# Nanobody design against a Cyanovirin-N domain-containing protein

Target, a Cyanovirin-N domain-containing protein from Mycenaceae: MSFSSSSQNYRLVGTILHAQCHDRHGNLHNAELDLNHLLGNNDGHFDISGRHFHESSGICGLNGTLLVATLRRGDGSFRDALIDLNEFVGNDNGRLVRA

Starting nanobody, numbered sequentially: QVQLQESGGGLVQPGGSLRLSCAASGFTFSSYDMYWVRQAPEKGLEWVSTIGDDGILTYYKDSVKGRFTVSRDNAKNTLYLQMNSLKPEDAAQYYCAKIRPLFYYLNGNNGNILYRGQGTQVTVSS

Predicted complex (target, then binder):
Amino acid sequence: MSFSSSSQNYRLVGTILHAQCHDRHGNLHNAELDLNHLLGNNDGHFDISGRHFHESSGICGLNGTLLVATLRRGDGSFRDALIDLNEFVGNDNGRLVRA
Amino acid sequence: QVQLQESGGGLVQPGGSLRLSCAASGFTFSSYDMYWVRQAPEKGLEWVSTIGDDGILTYYKDSVKGRFTVSRDNAKNTLYLQMNSLKPEDAAQYYCAKIRPLFYYLNGNNGNILYRGQGTQVTVSS
Repeated sequence: MSFSSSSQNYRLVGTILHAQCHDRHGNLHNAELDLNHLLGNNDGHFDISGRHFHESSGICGLNGTLLVATLRRGDGSFRDALIDLNEFVGNDNGRLVRA
Repeated sequence: QVQLQESGGGLVQPGGSLRLSCAASGFTFSSYDMYWVRQAPEKGLEWVSTIGDDGILTYYKDSVKGRFTVSRDNAKNTLYLQMNSLKPEDAAQYYCAKIRPLFYYLNGNNGNILYRGQGTQVTVSS
């Protein structure tokens, strides 16, 4: 289940995703998830099997569930990249988790 | 200026197919990754597919893998999305998209991160 269908007010502060997530009883909990621990940079593309994308990135932005950043490639140049958080972030009883 | 124009939407039955096109101008199309995104009523913008600038690297949202195929023709500045085995949950306004220059986020603006066109409506009904 994607986190956005059971969560609201999601926003990015630095690399940390903030949201209000419903628990199994319908109560809202404030939740945070540091995306830098979940995403890597593979030659200018986001990599959900990696970590620490921000160590080789520039600016990050979030629109809804769409995360964009500039990511450094192996040749030192930068490319803009996009990933949808719903593809790998979930809500587990009011907590943001890797899905 | 960046211009994107989607076409090819319409009404189909479940299991049907549509081919979307996106005409691009105002930038060097072959230098940029391109995206398909969609938006259903009262929902946020949802990523569907990514295609790399040379047309080789492709990614798909899990729920469309095996049913949708993204492609591009850099000589014609055109992006395509072939949609097969359409389901009611695929109904949405579909947009082709290009990421805006990210330096616009330096002043804390988390607004519109994409250039996109007017979109083309896909409706799936029995």

Every structure and binding outcome here is computed rather than measured.

## Round 1

Q: In the binder's CDR3, G108 makes no steady contact and G111 has a backbone hydrogen bond with target N63. What do G108Q and G111D do?

A: The variant is a better predicted binder and becomes the current lead. Q108 hydrogen-bonds to the backbone of target G14 and C60 and pairs backbones with L62. D111 merely keeps the existing bond, so glutamine's new contacts may explain the gain, though neither replacement is tested alone.

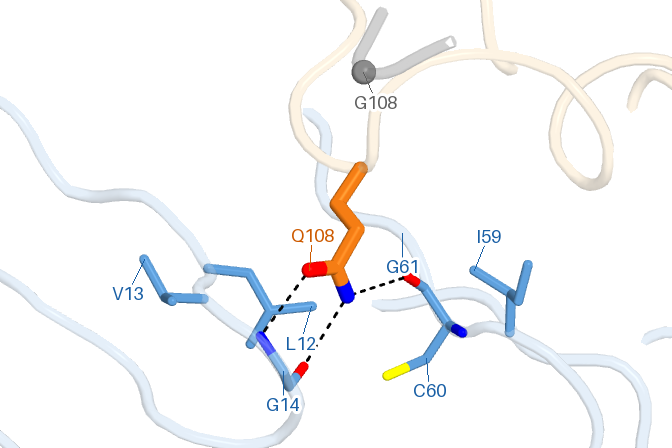
G108Q beside target G14 and C60, with the old residue gray, the new orange and the target blue. These views use one predicted model apiece and draw its polar contacts as dashes; the text follows the consensus of the predictions, so the two can differ.

## Round 2

Q: CDR2's D53 forms a salt bridge with target R79, while Q108 bonds to the target backbone. How do D53Y and Q108Y fare?

A: They underperform badly in silico. The bridge disappears, and Y108 keeps only its backbone pairing with target L62. Tyrosine probably cannot reproduce the bonds of glutamine's slender amide.

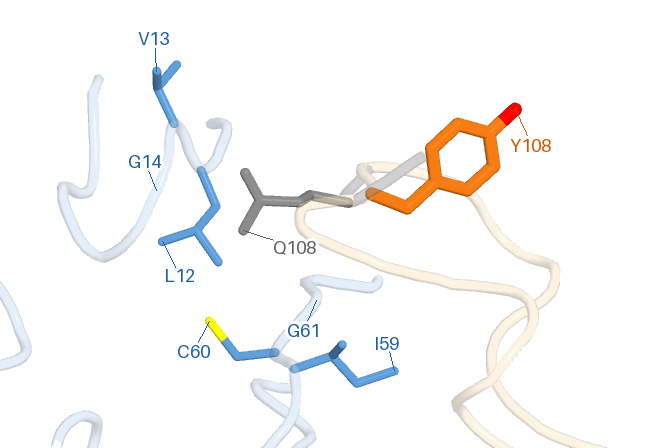
Q108Y near target G14 and C60.

## Round 3

Q: CDR1's Y35 rests on target L82. In CDR3, F103 grazes target I59, and I113 lies against target N63 and V68. What follows from Y35I, F103M and I113Q?

A: Predicted binding is far poorer, with no reliable pose. Losing Y35's ring or putting a polar group beside target V68 may weaken hydrophobic packing.

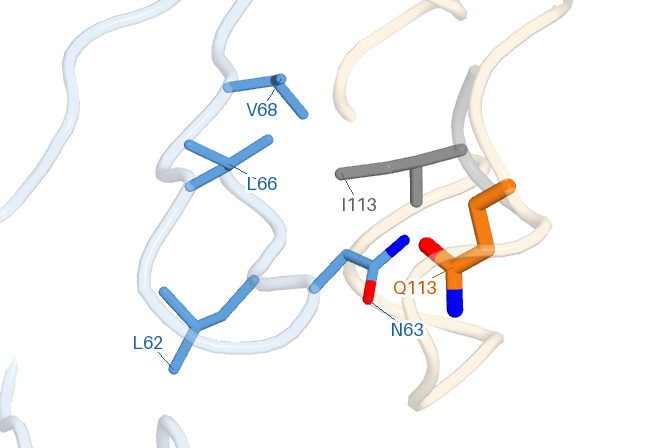
I113Q beside target N63 and V68.

## Round 4

Q: CDR3's I99 nestles among target V68, D80, A81 and L82, while CDR2's Y59 brushes target H45 and F103 skims target I59. What about Y59H, I99R and F103L?

A: This is a much poorer predicted binder, and its placement is uncertain. Arginine's long, charged side chain plausibly fits badly in that largely nonpolar site.

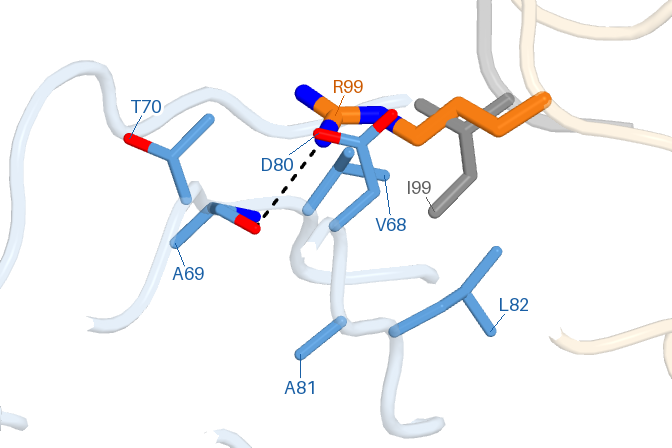
I99R among target V68, D80, A81 and L82.

## Round 5

Q: Y35V, Q108Y and N112H alter the ring on target L82, the backbone-bonding glutamine and a CDR3 residue grazing target N63. What happens?

A: The variant falls far behind in silico and yields no dependable pose. Q108Y also appears in round 2, making the lost amide one suspect.

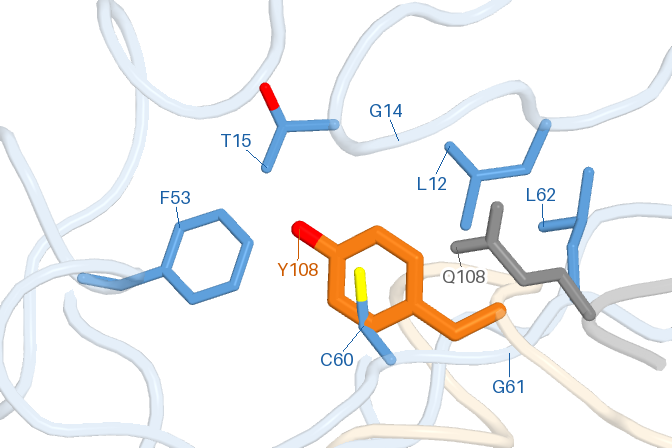
Q108Y near target G14, C60 and L62.

## Round 6

Q: D53 pairs with target R79, F103 skims target I59, and CDR3's L114 lightly meets target L66 and L82. How do D53Q, F103N and L114I compare?

A: They underperform heavily in silico, leaving the binding geometry unresolved. Neutralizing D53 may contribute, but the cause is unclear.

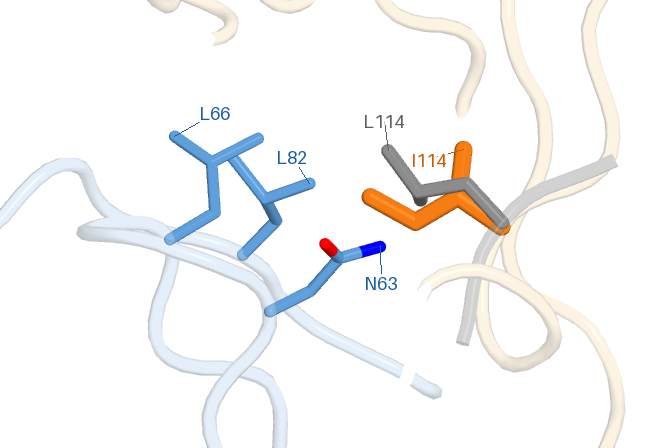
L114I beside target N63, L66 and L82.

## Round 7

Q: CDR1's D33 salt-bridges to target R79, I113 contacts target N63 and V68, and L114 grazes target L66 and L82. What do D33R, I113L and L114F bring?

A: The variant outperforms the current lead in silico and takes its place. R33 hydrogen-bonds to target H45 and the backbone of G44 and D80. L113 extends its packing to target G61 and L62, F114 lies against target N63 and L66, and Y35 gains a hydrogen bond to target D80. Arginine's reach and fuller hydrophobic packing may both help.

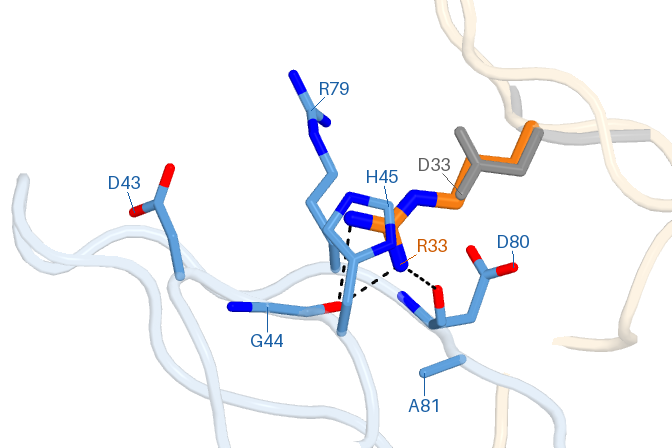
D33R near target G44, H45, R79 and D80.

## Round 8

Q: I99 contacts target V68, D80, A81 and L82, while D111 now only brushes target N63. What is the effect of I99V and D111L?

A: The result is a far poorer predicted binder. L111 gains contact with target N63, but V99 loses A81 and L82, and binder residues 108 to 110 shed contacts. Valine may underfill its site, or leucine may disturb the loop.

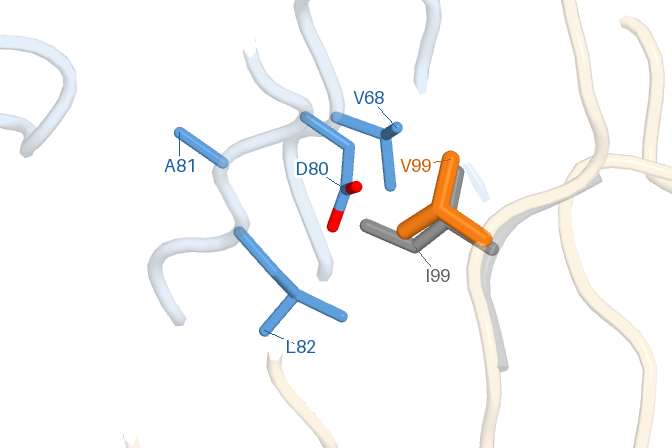
I99V among target V68, D80, A81 and L82.

## Round 9

Q: CDR1's S31 grazes target R79, and R33 bonds to target G44, H45 and D80. CDR3's N109 contacts target R11 and hydrogen-bonds to L12's backbone. How do S31W, R33L and N109V fare?

A: They underperform severely in silico, without a trustworthy pose. Leucine and valine side chains cannot hydrogen-bond, a possible cause alongside tryptophan's bulk.

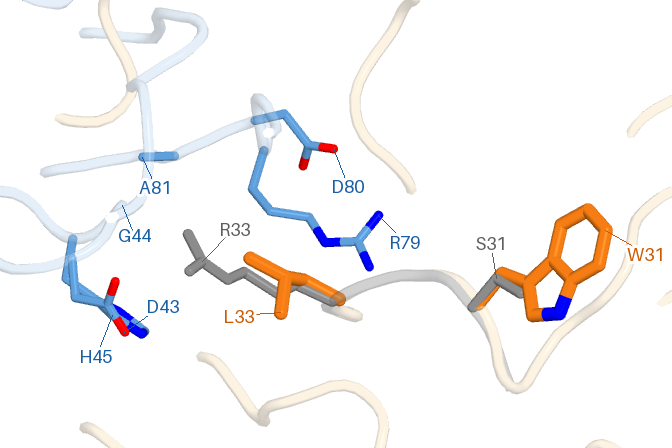
R33L and S31W near target H45, R79 and D80.

## Round 10

Q: R33 bonds around target H45, CDR3's L106 has no steady partner, and F114 covers target N63 and L66. What comes of R33D, L106V and F114V?

A: Predicted binding is about unchanged, and the current lead stays. D33 and V114 make only glancing contact, and V106 still has no partner. New backbone-mediated bonds, from Y35 to target L82 and L113 to target N63, may compensate. Neither R33 nor F114 appears indispensable.

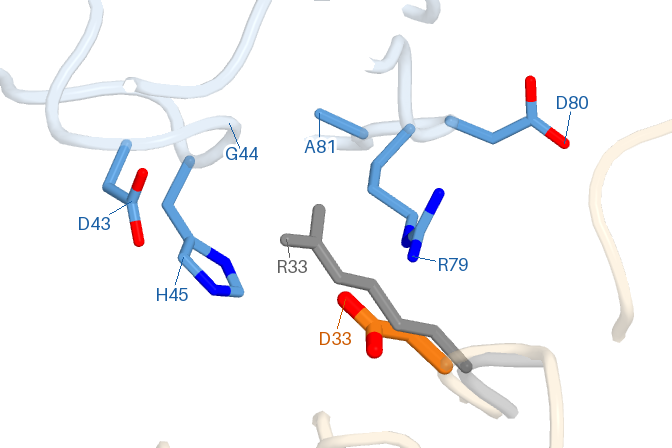
R33D near target H45 and D80.

## Round 11

Q: R33H and I99F put rings in place of the arginine at target H45 and the isoleucine between target V68 and L82. What results?

A: Predicted binding is much poorer. H33 keeps the bond to target G44 but loses those to H45 and D80. F99 touches the same residues as before, yet the pose shifts and framework W47 loses its backbone bond to target D84. Crowding by phenylalanine is one possibility.

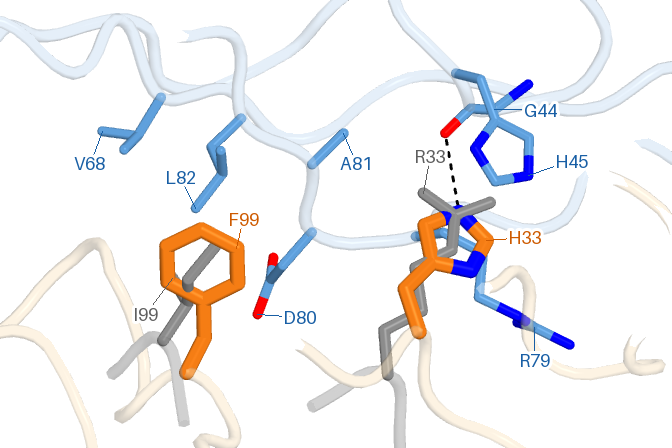
R33H and I99F near target H45, V68 and L82.

## Round 12

Q: R33 bonds around target H45. In CDR3, Y105 brushes target I59 and N110 pairs backbones with target L62. What about R33D, Y105E and N110G?

A: The variant underperforms in silico. D33 bridges to target R79, E105 makes no steady contact, and G110 keeps the pairing. Since R33D is tolerated in round 10, glutamate's charge or glycine's flexibility may be responsible.

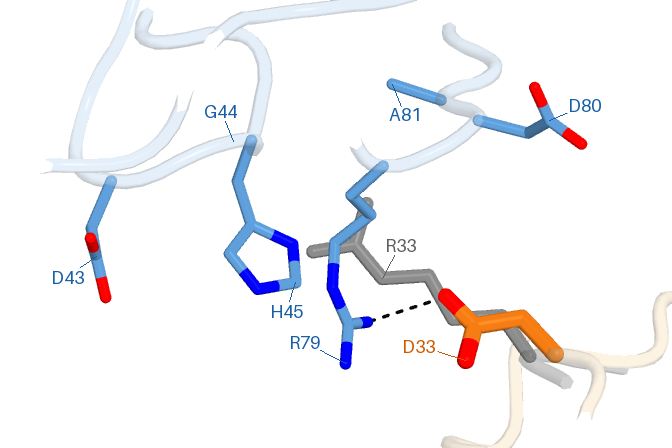
R33D beside target H45 and R79.

## Round 13

Q: CDR2's L57 skims target H45, while N109 lies along target R11 and L12. How do L57N and N109I compare?

A: They give a far poorer predicted binder with no settled pose. As in round 9, a branched hydrophobic residue displaces N109, suggesting that its small amide suits the target backbone.

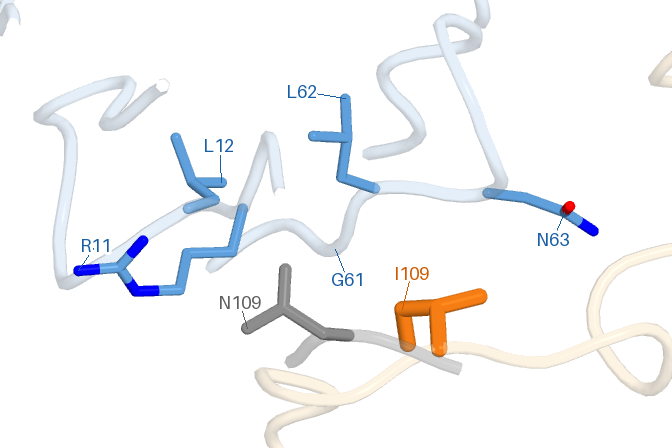
N109I beside target R11 and L12.

## Round 14

Q: Y35 hydrogen-bonds to target D80 and rests on L82, while D111 grazes target N63. What do Y35M and D111W do?

A: In silico they underperform by a wide margin, and no credible pose emerges. Methionine lacks tyrosine's ring and hydroxyl, and tryptophan may crowd CDR3.

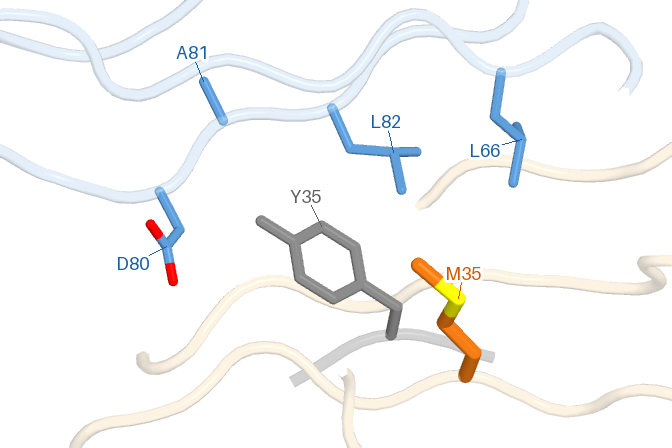
Y35M near target D80 and L82.

## Round 15

Q: R33 and Y59 both contact target H45, and L113 spans target G61, L62, N63 and V68. What follows from R33T, Y59F and L113T?

A: This is a poorer predicted binder. F59 keeps its packing, but T33 scarcely reaches the target, and T113 retains only target N63, now with a hydrogen bond. Q108 also loses target G14. The short threonines probably cover too little surface.

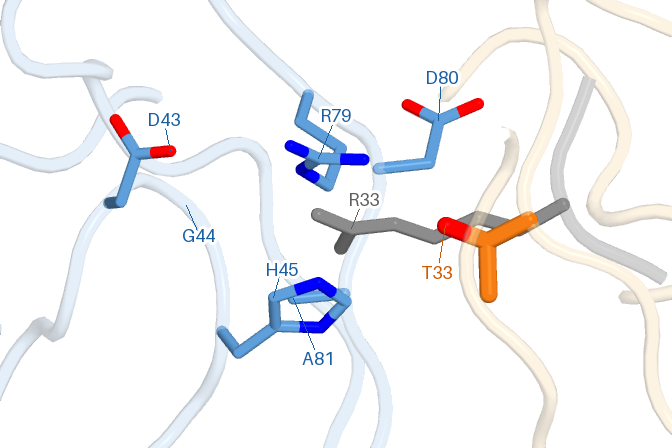
R33T near target H45, R79 and D80.

## Round 16

Q: D53 now only grazes target R79, N110 pairs with target L62, and L113 sits against target L62 and V68. How do D53W, N110S and L113Y fare?

A: Predicted binding drops steeply, and the nanobody cannot be placed reliably. Either new aromatic side chain could be too bulky.

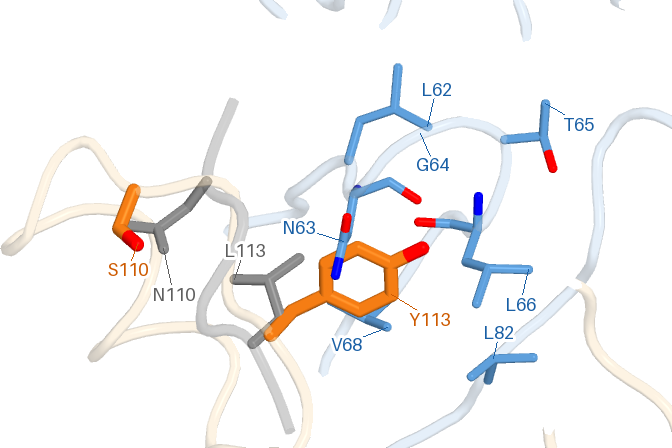
L113Y and N110S near target L62, N63 and V68.

## Round 17

Q: Y59 leans on target H45, I99 on target V68 and L82, and Q108 bonds to target G14 and C60. What happens with Y59N, I99G and Q108Y?

A: The variant greatly underperforms in silico, with no convincing pose. Removing I99's side chain likely leaves a cavity, compounding the loss of Q108's amide.

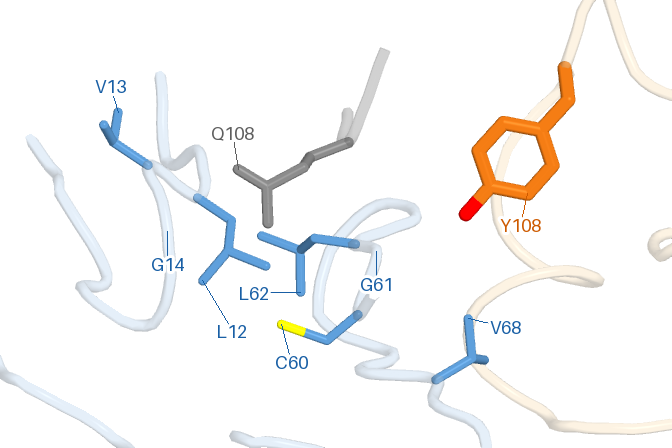
Q108Y beside target L12, G14 and C60.

## Round 18

Q: R33 bonds around target H45, Q108 to target G14 and C60, and N109 to target L12. What do R33H, Q108F and N109V bring?

A: They make a much poorer predicted binder. H33 still bonds to target G44, but F108 only brushes target L62, V109 has no steady contact, and N110 loses its backbone pairing. This CDR3 stretch seems to depend on its amides to stay anchored.

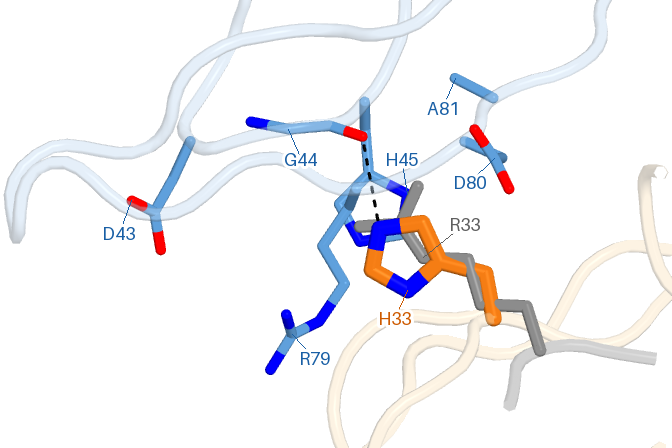
R33H near target G44, H45 and R79.

## Round 19

Q: I99 and L113 share target V68, and F114 covers target N63 and L66. What is the effect of I99H, L113F and F114W?

A: The variant trails far behind in silico, and its pose is uncertain. Enlarging all three side chains may overfill the patch.

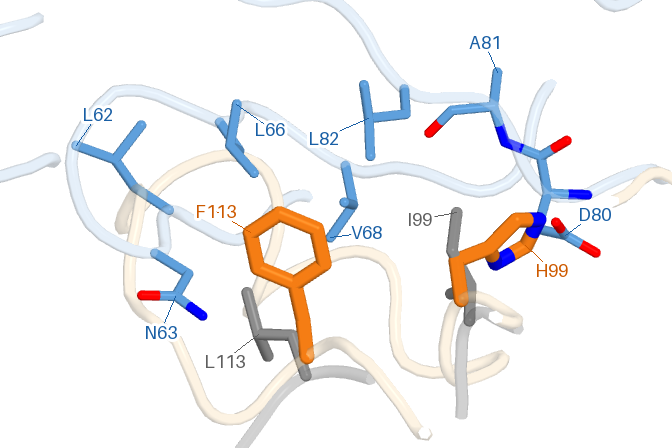
L113F and I99H near target N63, V68 and L82.

## What the predictions favor

The best design comes from round 7 and carries D33R, G108Q, G111D, I113L and L114F. It is a far better predicted binder than the start, with a moderately confident interface.

Final sequence: QVQLQESGGGLVQPGGSLRLSCAASGFTFSSYRMYWVRQAPEKGLEWVSTIGDDGILTYYKDSVKGRFTVSRDNAKNTLYLQMNSLKPEDAAQYYCAKIRPLFYYLNQNNDNLFYRGQGTQVTVSS

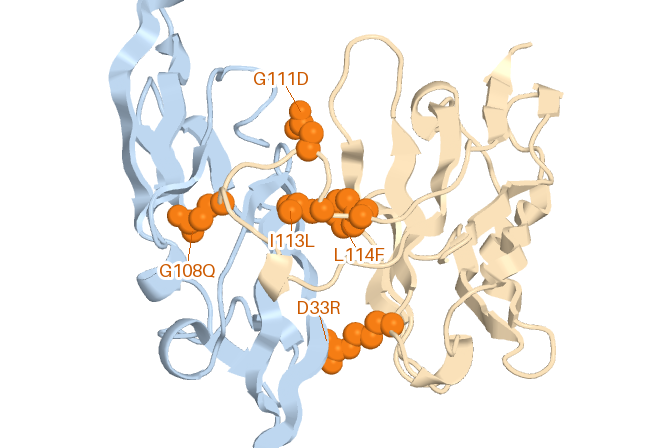
The final complex, with the target pale blue, the binder pale orange and changed side chains as orange spheres.

Because replacements always come in groups, individual preferences are inferences. The predictions favor medium-sized aliphatic side chains, I99 and L113, around target V68, and Y35's ring on target L82. They also favor the amides Q108 and N109 against the target backbone at L12, G14 and C60. Binder W47, K61 and L102 contribute contacts but are never varied.

R33 at target H45 and F114 at target L66 fit well, although a variant with aspartate and valine there does about as well. The predictions disfavor shrinking, enlarging or charging position 99, polar or aromatic residues at 113, removing Y35's ring, aromatics at 108 and branched hydrophobic residues at 109.